User: The target is a calcineurin-like phosphoesterase domain-containing protein from Treponema, with this sequence: MKLLIISDGHGDLEKLKRIKPVADGVDALIFGGDFAAFKKIETGAPFLNELLKIHKNIFAVLGNCDEPEFEKKLKDAGISITGEVKNFAGLIFAGSGGGSKFTGMTPYERTDEELVKDLTDAFEKANITEAGNLVLVCHNPPHGAKVDKVAPMVHVGSKGITAFIEKHKPILVVSGHIHESFAVDKIGETVLVNPGALMEGRYALAEITKNEKGFEVSVELKTLD

The starting minibinder has 63 residues: MPELSYNDYLDLAGGDEEKTKKVARKIFREFVALNYPDATDEELEKSAEIIWETLVARHRAEQ

A model of the two together, with the target as the first chain:
Amino acid sequence: MKLLIISDGHGDLEKLKRIKPVADGVDALIFGGDFAAFKKIETGAPFLNELLKIHKNIFAVLGNCDEPEFEKKLKDAGISITGEVKNFAGLIFAGSGGGSKFTGMTPYERTDEELVKDLTDAFEKANITEAGNLVLVCHNPPHGAKVDKVAPMVHVGSKGITAFIEKHKPILVVSGHIHESFAVDKIGETVLVNPGALMEGRYALAEITKNEKGFEVSVELKTLD
Amino acid sequence: MPELSYNDYLDLAGGDEEKTKKVARKIFREFVALNYPDATDEELEKSAEIIWETLVARHRAEQ
Repeated sequence: MKLLIISDGHGDLEKLKRIKPVADGVDALIFGGDFAAFKKIETGAPFLNELLKIHKNIFAVLGNCDEPEFEKKLKDAGISITGEVKNFAGLIFAGSGGGSKFTGMTPYERTDEELVKDLTDAFEKANITEAGNLVLVCHNPPHGAKVDKVAPMVHVGSKGITAFIEKHKPILVVSGHIHESFAVDKIGETVLVNPGALMEGRYALAEITKNEKGFEVSVELKTLD
Repeated sequence: MPELSYNDYLDLAGGDEEKTKKVARKIFREFVALNYPDATDEELEKSAEIIWETLVARHRAEQ
């Protein structure tokens, strides 16, 4: 199974149009949040409308630049994975939107407990206690990896999401939020990716295959020309 | 907010390029303090400078 992984579009419709040839070659698209530009919430809906033309199988969460009320648009479009588990191609998808609390400069800032609660609520609602086929999409990255660095040696990710990963051992975790952390890493056997910002022409491709050892995940970081 | 561009911080500084660094570093310092509550003032200032330098380098590469 092939995934196109993009995030942090911030209203950039031209980058969406340029990613479509890549999207045509994959089985599903993951969008890691930030439909809207910083302090320009009105840019979110046009971005969503264009995103829906890019692929028929989309799994998405909100970012911190998106209003929490924008969640209704994702649910109405059938692409939200927040607070619920979705099945696709033998995998299960769950997600958490928004970002860590900061100075209140973005519309969707949350406590660490609130970020994790989306995931535990999704598992509880789906009556899941253990899953070997889990893909997570968390706009706010886990703490202590290449995906949450804002500078050398400075990590700003969620410790609660890291604990959830250590407990549930998803095969892949997609995050965004930290544009500088365009990277692939691991926590145990869990593959982590931050695809960078689509507005900067960055994305990732993942391939997930099932073999005798379980799931094998490979991720390639890419840049639009 | 590390997803913000140089121009976003310029706008927050009222378009004043001399004030842009000061505005951005104050925001970076607060962001780091939330993630490292035991950090000293010196550690916070050093981190803010590193984040600023990273932002400027990215902006320059995009020119």

What is the site like?

Advisor: It is mostly loops. The target offers hydrophobic side chains such as Phe38, Phe102, Met105, Val150, Val154 and Val156, alongside histidines at 10, 177 and 179 and the charged Glu180, Glu200 and Arg202. All structures and binding outcomes here are computed predictions, not measurements. Each trial is compared with the parent, the best design so far. The first parent is the starting design, which has no reliable placement on the target.

User: What happens with p.Met1Tyr and p.Asn35Leu together?

Advisor: The pair ranks lower than the parent. It puts an aromatic ring at the tip of the binder's N-terminal loop and a hydrophobic side chain in helix 2. Neither design docks convincingly, so contacts cannot explain the drop.

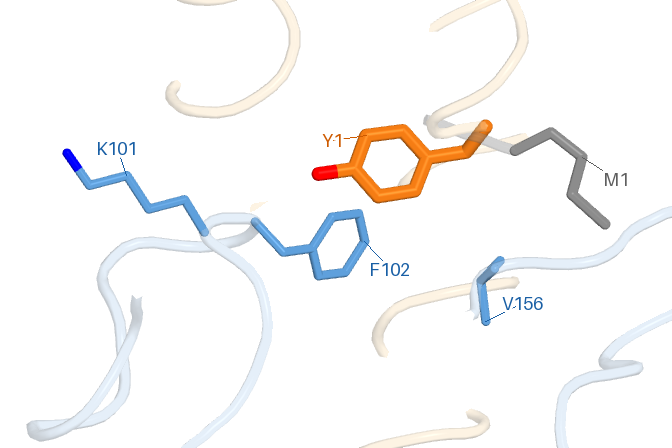
The p.Met1Tyr mutation near target Lys101, Phe102 and Val156, with the old binder overlaid on the new pose, the old side chain gray, the new one orange and target residues blue. Only one of the repeated predictions is pictured each time, with dashes for its possible hydrogen bonds; the text follows the consensus of the predictions, so the two can differ.

User: What about p.Thr54Trp?

Advisor: It is expected to hurt. A small polar residue in helix 3 becomes a bulky aromatic one, but the binder's position is uncertain before and after, leaving the cause open.

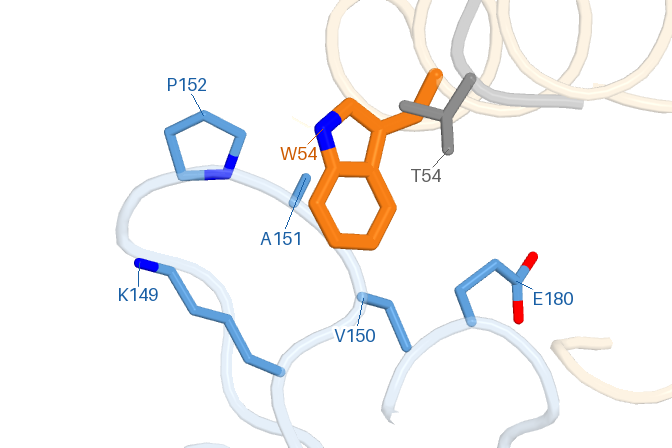
The p.Thr54Trp mutation with target Val150, Ala151, Pro152 and Glu180.

User: And p.Met1Asn?

Advisor: Predicted affinity decreases. The binder's first side chain becomes shorter and polar, and there is again no dependable pose to interpret.

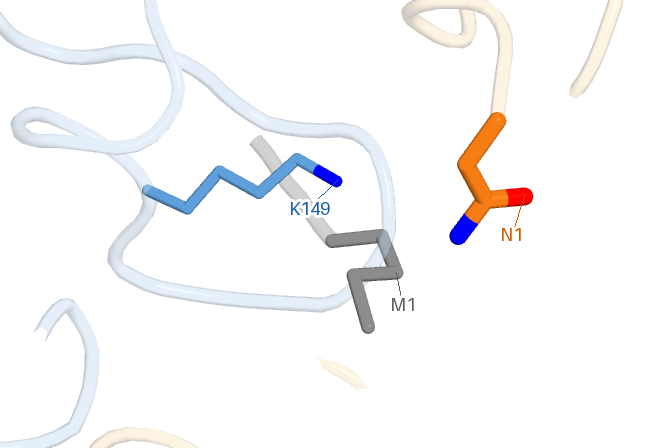
The p.Met1Asn mutation with target Lys149, the old binder overlaid on the new pose.

User: How does p.Leu4Met fare?

Advisor: It ranks about level with the parent and is not kept. The flexible methionine in the N-terminal loop rests against target Phe38 and Met105, whereas the leucine could not be placed reliably. These are suitable hydrophobic partners, but they bring no predicted advantage.

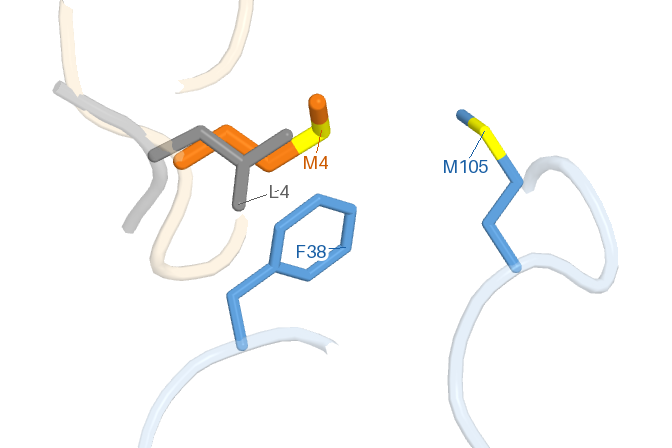
The p.Leu4Met mutation with target Phe38 and Met105.

User: What does p.Arg58Trp do?

Advisor: It is disfavored by the calculation. Helix 3 trades a positive charge for a large ring system, but neither version has a settled pose that would show why this matters.

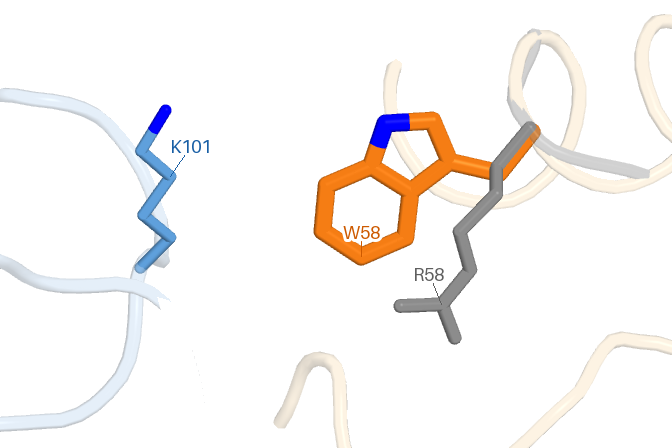
The p.Arg58Trp mutation with target Lys101, the old binder overlaid on the new pose.

User: What about p.Glu62Asn?

Advisor: It is expected to help, and this variant becomes the parent. Glu62, near the end of helix 3, had no reliable contacts, while Asn62 just grazes target Glu200. So faint a contact explains little, though removing a negative charge near a target glutamate plausibly relieves repulsion.

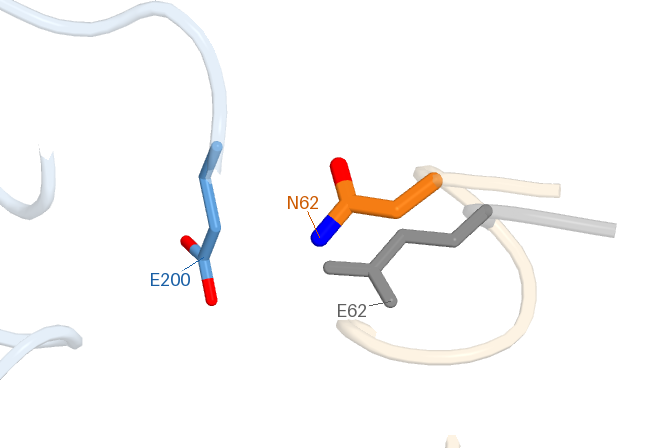
The p.Glu62Asn mutation with target Glu200.

User: And p.Leu12Trp?

Advisor: This variant is expected to be a weaker binder. In the parent, Leu12 of helix 1 lies against target Phe38. With tryptophan, the binder can no longer be placed with confidence, which suggests that the larger side chain fits poorly there.

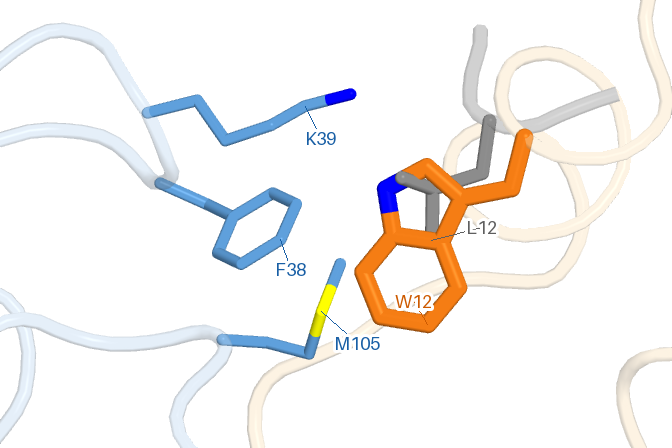
The p.Leu12Trp mutation with target Phe38, Lys39 and Met105.

User: How does p.Glu3Gly fare?

Advisor: Predicted affinity increases greatly, and the mutation is carried forward. Glu3, in the N-terminal loop, lay against target His10, Cys65 and His179 and hydrogen-bonded to Asn64. Gly3 uses its backbone instead, bonding to target His10 and to the backbone of His177.

Its neighbors engage too. The backbone of binder Met1 bonds to target Glu180, while binder Pro2 bonds through its backbone to target Asn64 and meets Phe102. Binder Glu30 and Leu34 lose their contact with that ring. Having no side chain, glycine probably lets the loop settle close enough for its main chain to bond with the target.

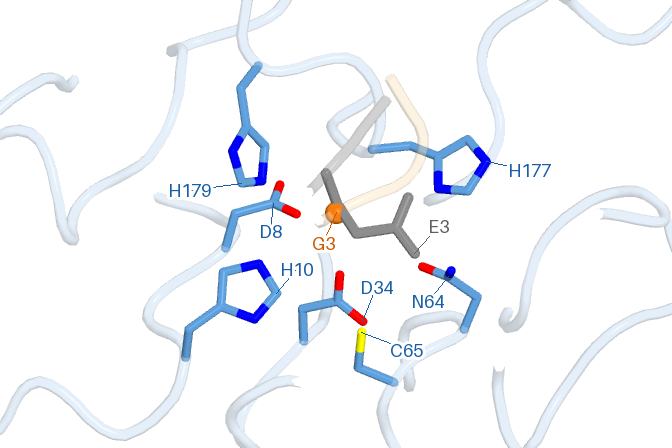
The p.Glu3Gly mutation with target His10, Asn64, Cys65, His177 and His179.

User: What happens with p.Ile51Pro and p.Asn62Gly together?

Advisor: The pair ranks lower. Pro51 touches target Val150 as the isoleucine did, but Gly62 gives up the packing and hydrogen bond that Asn62 makes with target Glu200 in this parent. Binder Met1 also shifts from target Phe102 to Val150, and binder Pro2 loses its bond to Asn64. Both proline and glycine tend to destabilize helices, so either could unsettle helix 3, and this trial cannot separate them.

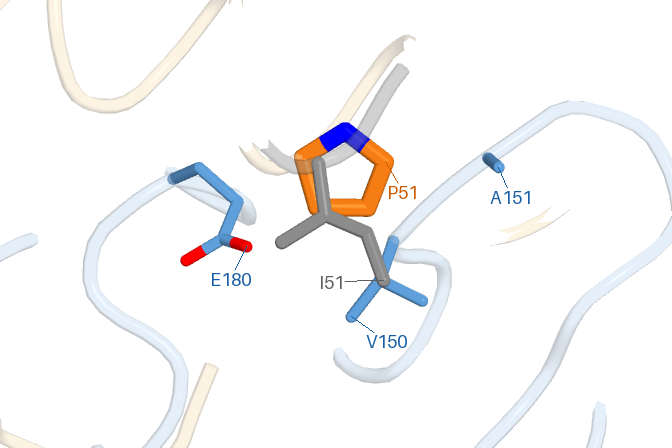
The p.Ile51Pro mutation with target Val150, Ala151 and Glu180.

User: And p.Phe31Tyr with p.Asn35Phe?

Advisor: The pair is favored by the calculation, and both helix 2 mutations join the parent. Tyr31 keeps the old ring's contacts with target Phe102 and Val156. Phe35 meets Val156 as the asparagine did, and binder Asn62 gains a hydrogen bond to the backbone of target Met199. A nonpolar ring may suit that valine better than an amide does, but the credit belongs to the pair.

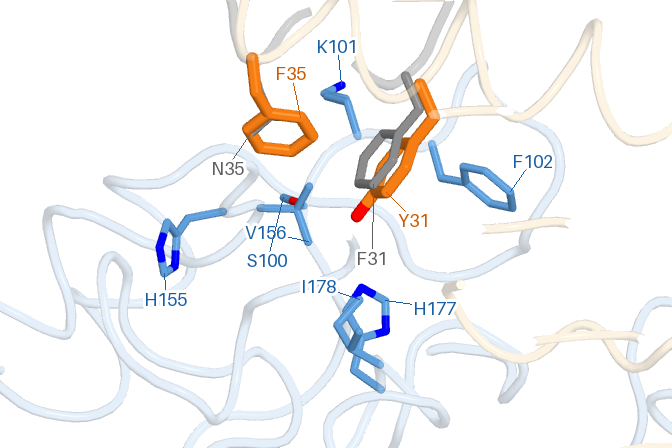
The p.Phe31Tyr and p.Asn35Phe mutations with target Phe102, His155, Val156 and Ile178.

User: What about p.Pro2Ser with p.Val32Arg?

Advisor: Predicted affinity decreases sharply. Binder Pro2 had nestled against target Phe102, His177 and Ile178, and Val32 in helix 2 against target Val154. The variant has no trustworthy pose. Each mutation puts a polar or charged group where a nonpolar one was packed, so either or both could be responsible.

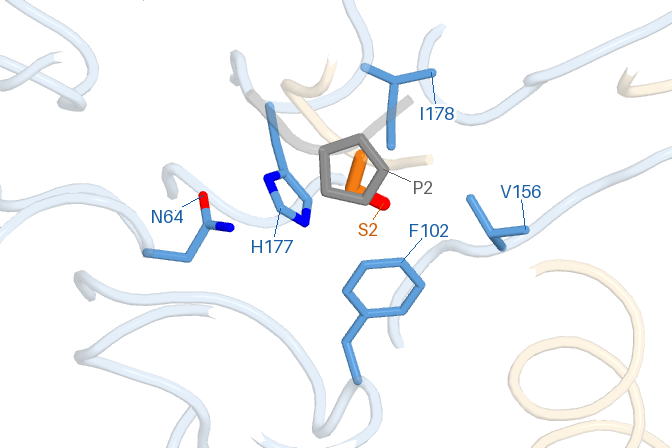
The p.Pro2Ser mutation with target Asn64, Phe102, His177 and Ile178.

User: What does p.Arg58Tyr do?

Advisor: It is expected to hurt. Binder Arg58 lies along target His179, Glu180 and Glu200 and forms salt bridges with both glutamates, although the like-charged target Arg202 is close. Tyrosine keeps the packing, extends it to Arg202, and hydrogen-bonds to Glu200, Arg202 and the His179 backbone.

Elsewhere, binder Asn62 trades its bond to target Met199 for one to Glu200, and binder Met1 leaves target Phe102. The likely lesson is that neutral hydrogen bonds do not make up for lost charge pairing at this acidic patch.

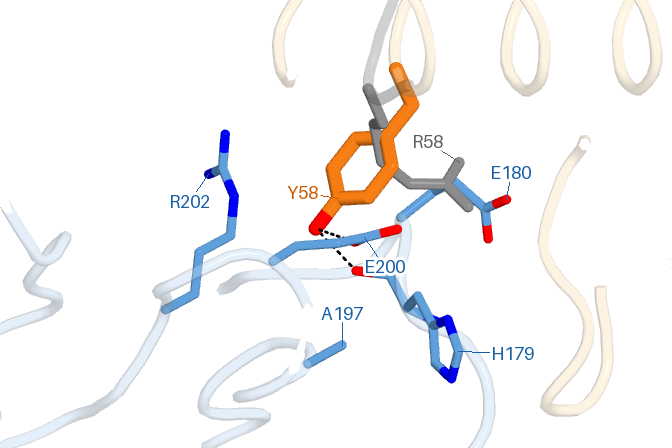
The p.Arg58Tyr mutation with target His179, Glu180, Glu200 and Arg202.

User: How does p.Tyr9Arg fare?

Advisor: It ranks far lower. Tyr9 in helix 1 only brushes target Phe102, and arginine makes no lasting contact, so direct contacts hardly explain the size of the drop. The N-terminal loop suffers, however: Met1 loses its bond to target Glu180, and Pro2 and Leu4 come off target Phe102, which binder Leu34 now touches. The tyrosine may help hold that loop in position.

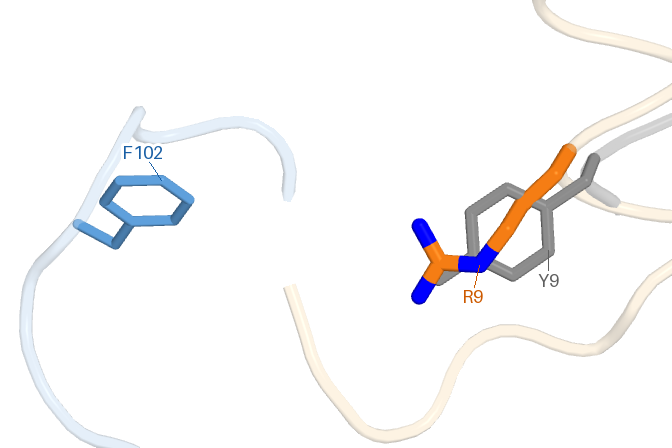
The p.Tyr9Arg mutation with target Phe102.

User: And p.Ile50Gln?

Advisor: Predicted affinity is essentially unchanged, so the parent stays. Either side chain at this helix 3 position rests on target Ala151 and Pro152, and the variant adds a contact between binder Leu34 and target Lys101. The spot seems to tolerate a polar residue, perhaps because glutamine's methylene groups supply enough packing.

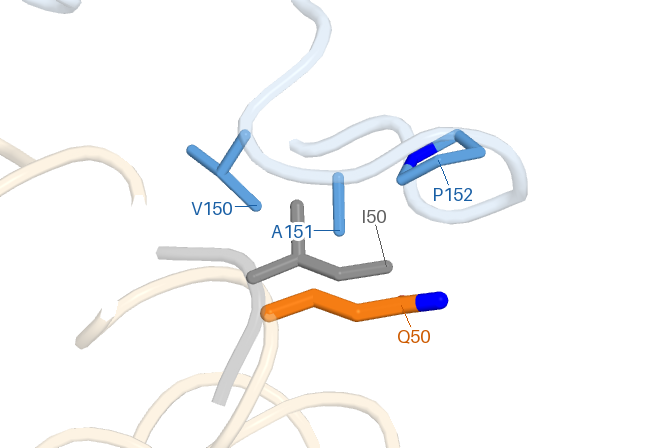
The p.Ile50Gln mutation with target Val150, Ala151 and Pro152.

User: What about p.Ser5Phe?

Advisor: The calculation has no clear preference, and the serine stays. Ser5, in the N-terminal loop, scarcely reaches target Met199, whereas phenylalanine spreads over His10, His179, Ala197, Met199 and Glu200. However, binder Gly3 loses its backbone bond to target His177, and binder Leu12 leaves target Met105. The new packing appears to be offset by those losses.

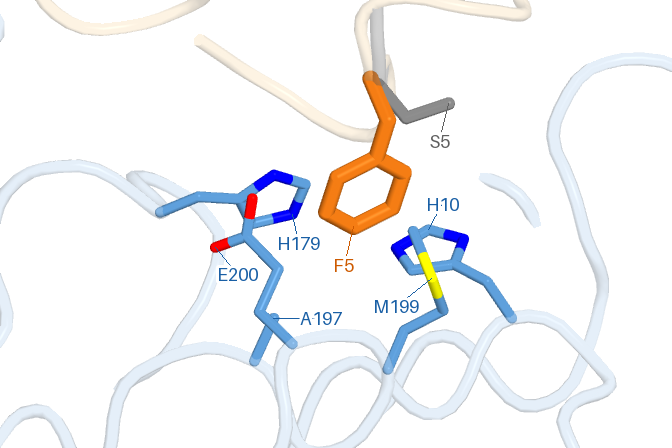
The p.Ser5Phe mutation with target His10, His179, Ala197, Met199 and Glu200.

User: What does p.Pro2Gly do?

Advisor: The variant is expected to be a weaker binder. Gly2 makes a backbone hydrogen bond to target Asn64, but the proline's contacts with Phe102, His177 and Ile178 disappear. Binder Met1 loses its bond to target Glu180 and picks up Val150, while binder Asn62 loses its bond to target Met199. Proline probably supplies both nonpolar surface and stiffness, which glycine lacks.

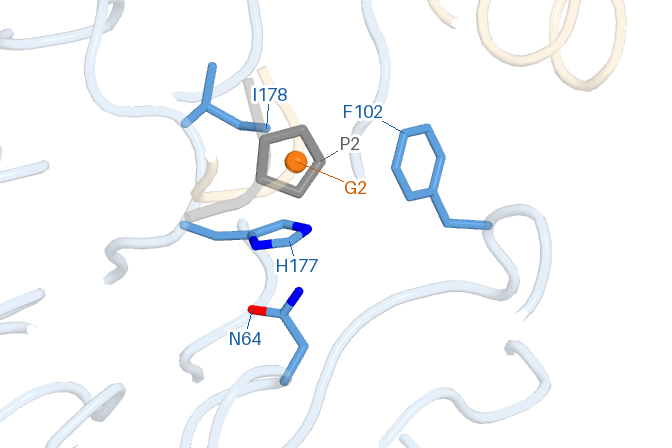
The p.Pro2Gly mutation with target Asn64, Phe102, His177 and Ile178.

User: What happens with p.Phe35Tyr and p.Arg58Lys together?

Advisor: They are disfavored by the calculation. Binder Tyr35 still sits on target Val156. Lys58 keeps the packing and salt bridge with target Glu200 but no longer reaches Glu180 or His179, and binder Asn62 loses its bond to target Met199. Lysine seems less able than arginine's broad guanidinium group to span both glutamates, though the added hydroxyl at 35 may also contribute.

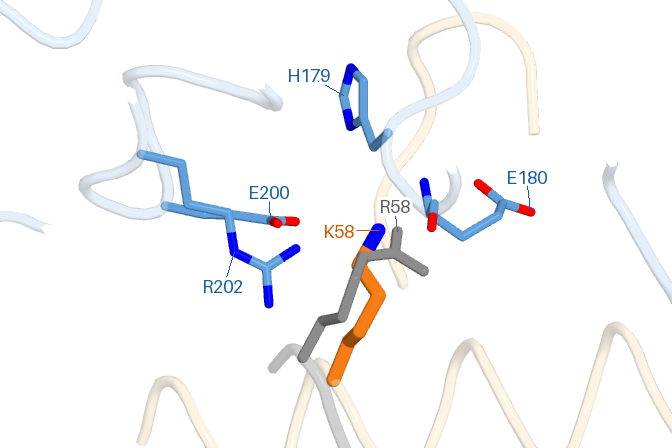
The p.Arg58Lys mutation with target His179, Glu180, Glu200 and Arg202.

User: How does p.Phe35Met fare?

Advisor: It ranks lower. Methionine still touches target Val156, but more distant contacts are lost: binder Leu4 with target Phe102, Arg58's packing against target Glu200, and Asn62's bond to target Met199. A rigid phenyl ring may seat the whole binder better than a flexible chain does.

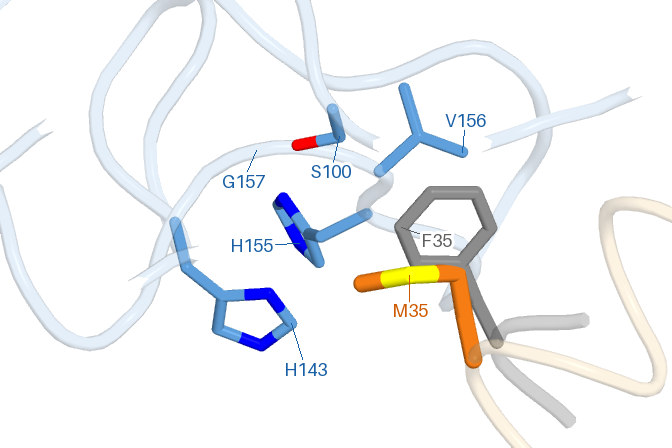
The p.Phe35Met mutation with target His155, Val156 and Gly157.

User: Which design ranks highest overall?

Advisor: The one carrying p.Glu3Gly, p.Phe31Tyr, p.Asn35Phe and p.Glu62Asn. It ranks far higher than the start, and its interface is predicted with confidence.

Its sequence is: MPGLSYNDYLDLAGGDEEKTKKVARKIFREYVALFYPDATDEELEKSAEIIWETLVARHRANQ

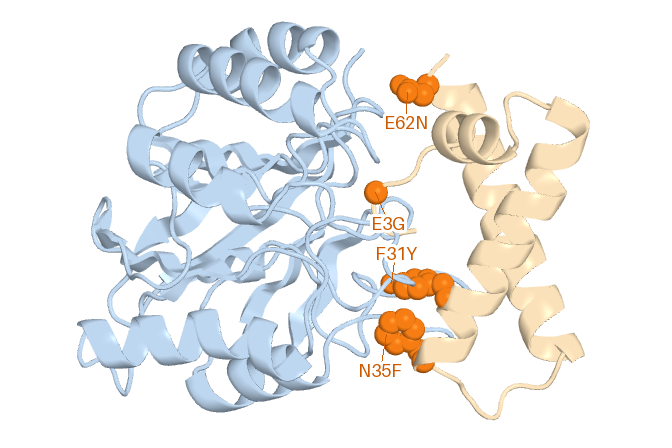
The whole final complex, with the target pale blue, the binder pale orange and side chains that differ from the start as orange spheres.

User: What does this target want from a binder?

Advisor: The predictions favor a close-fitting N-terminal loop, with proline at 2 against target Phe102, His177 and Ile178, and glycine at 3 bonding backbone to backbone with His177. Nearby, binder Leu4, Leu12 and Ile27 cover the hydrophobic patch of target Phe38, Phe102 and Met105.

In helix 2, they favor the aromatic pair Tyr31 and Phe35 over target Val156. Binder Val32 and Tyr36 meet target Val154, and Tyr36, though never varied, also hydrogen-bonds to that loop's backbone. In helix 3, they favor arginine at 58 to bridge target Glu180 and Glu200, and a neutral amide at 62 beside Glu200 and the Met199 backbone. Glutamine at 50 and phenylalanine at 5 are tolerated without gain.

The predictions argue against glutamate at binder positions 3 or 62, tryptophan at 12, methionine at 35, arginine in place of Tyr9, and giving up Pro2 or Arg58. Arginine at 32 and helix-breaking residues in helix 3 also look unfavorable, although that evidence comes only from paired mutations.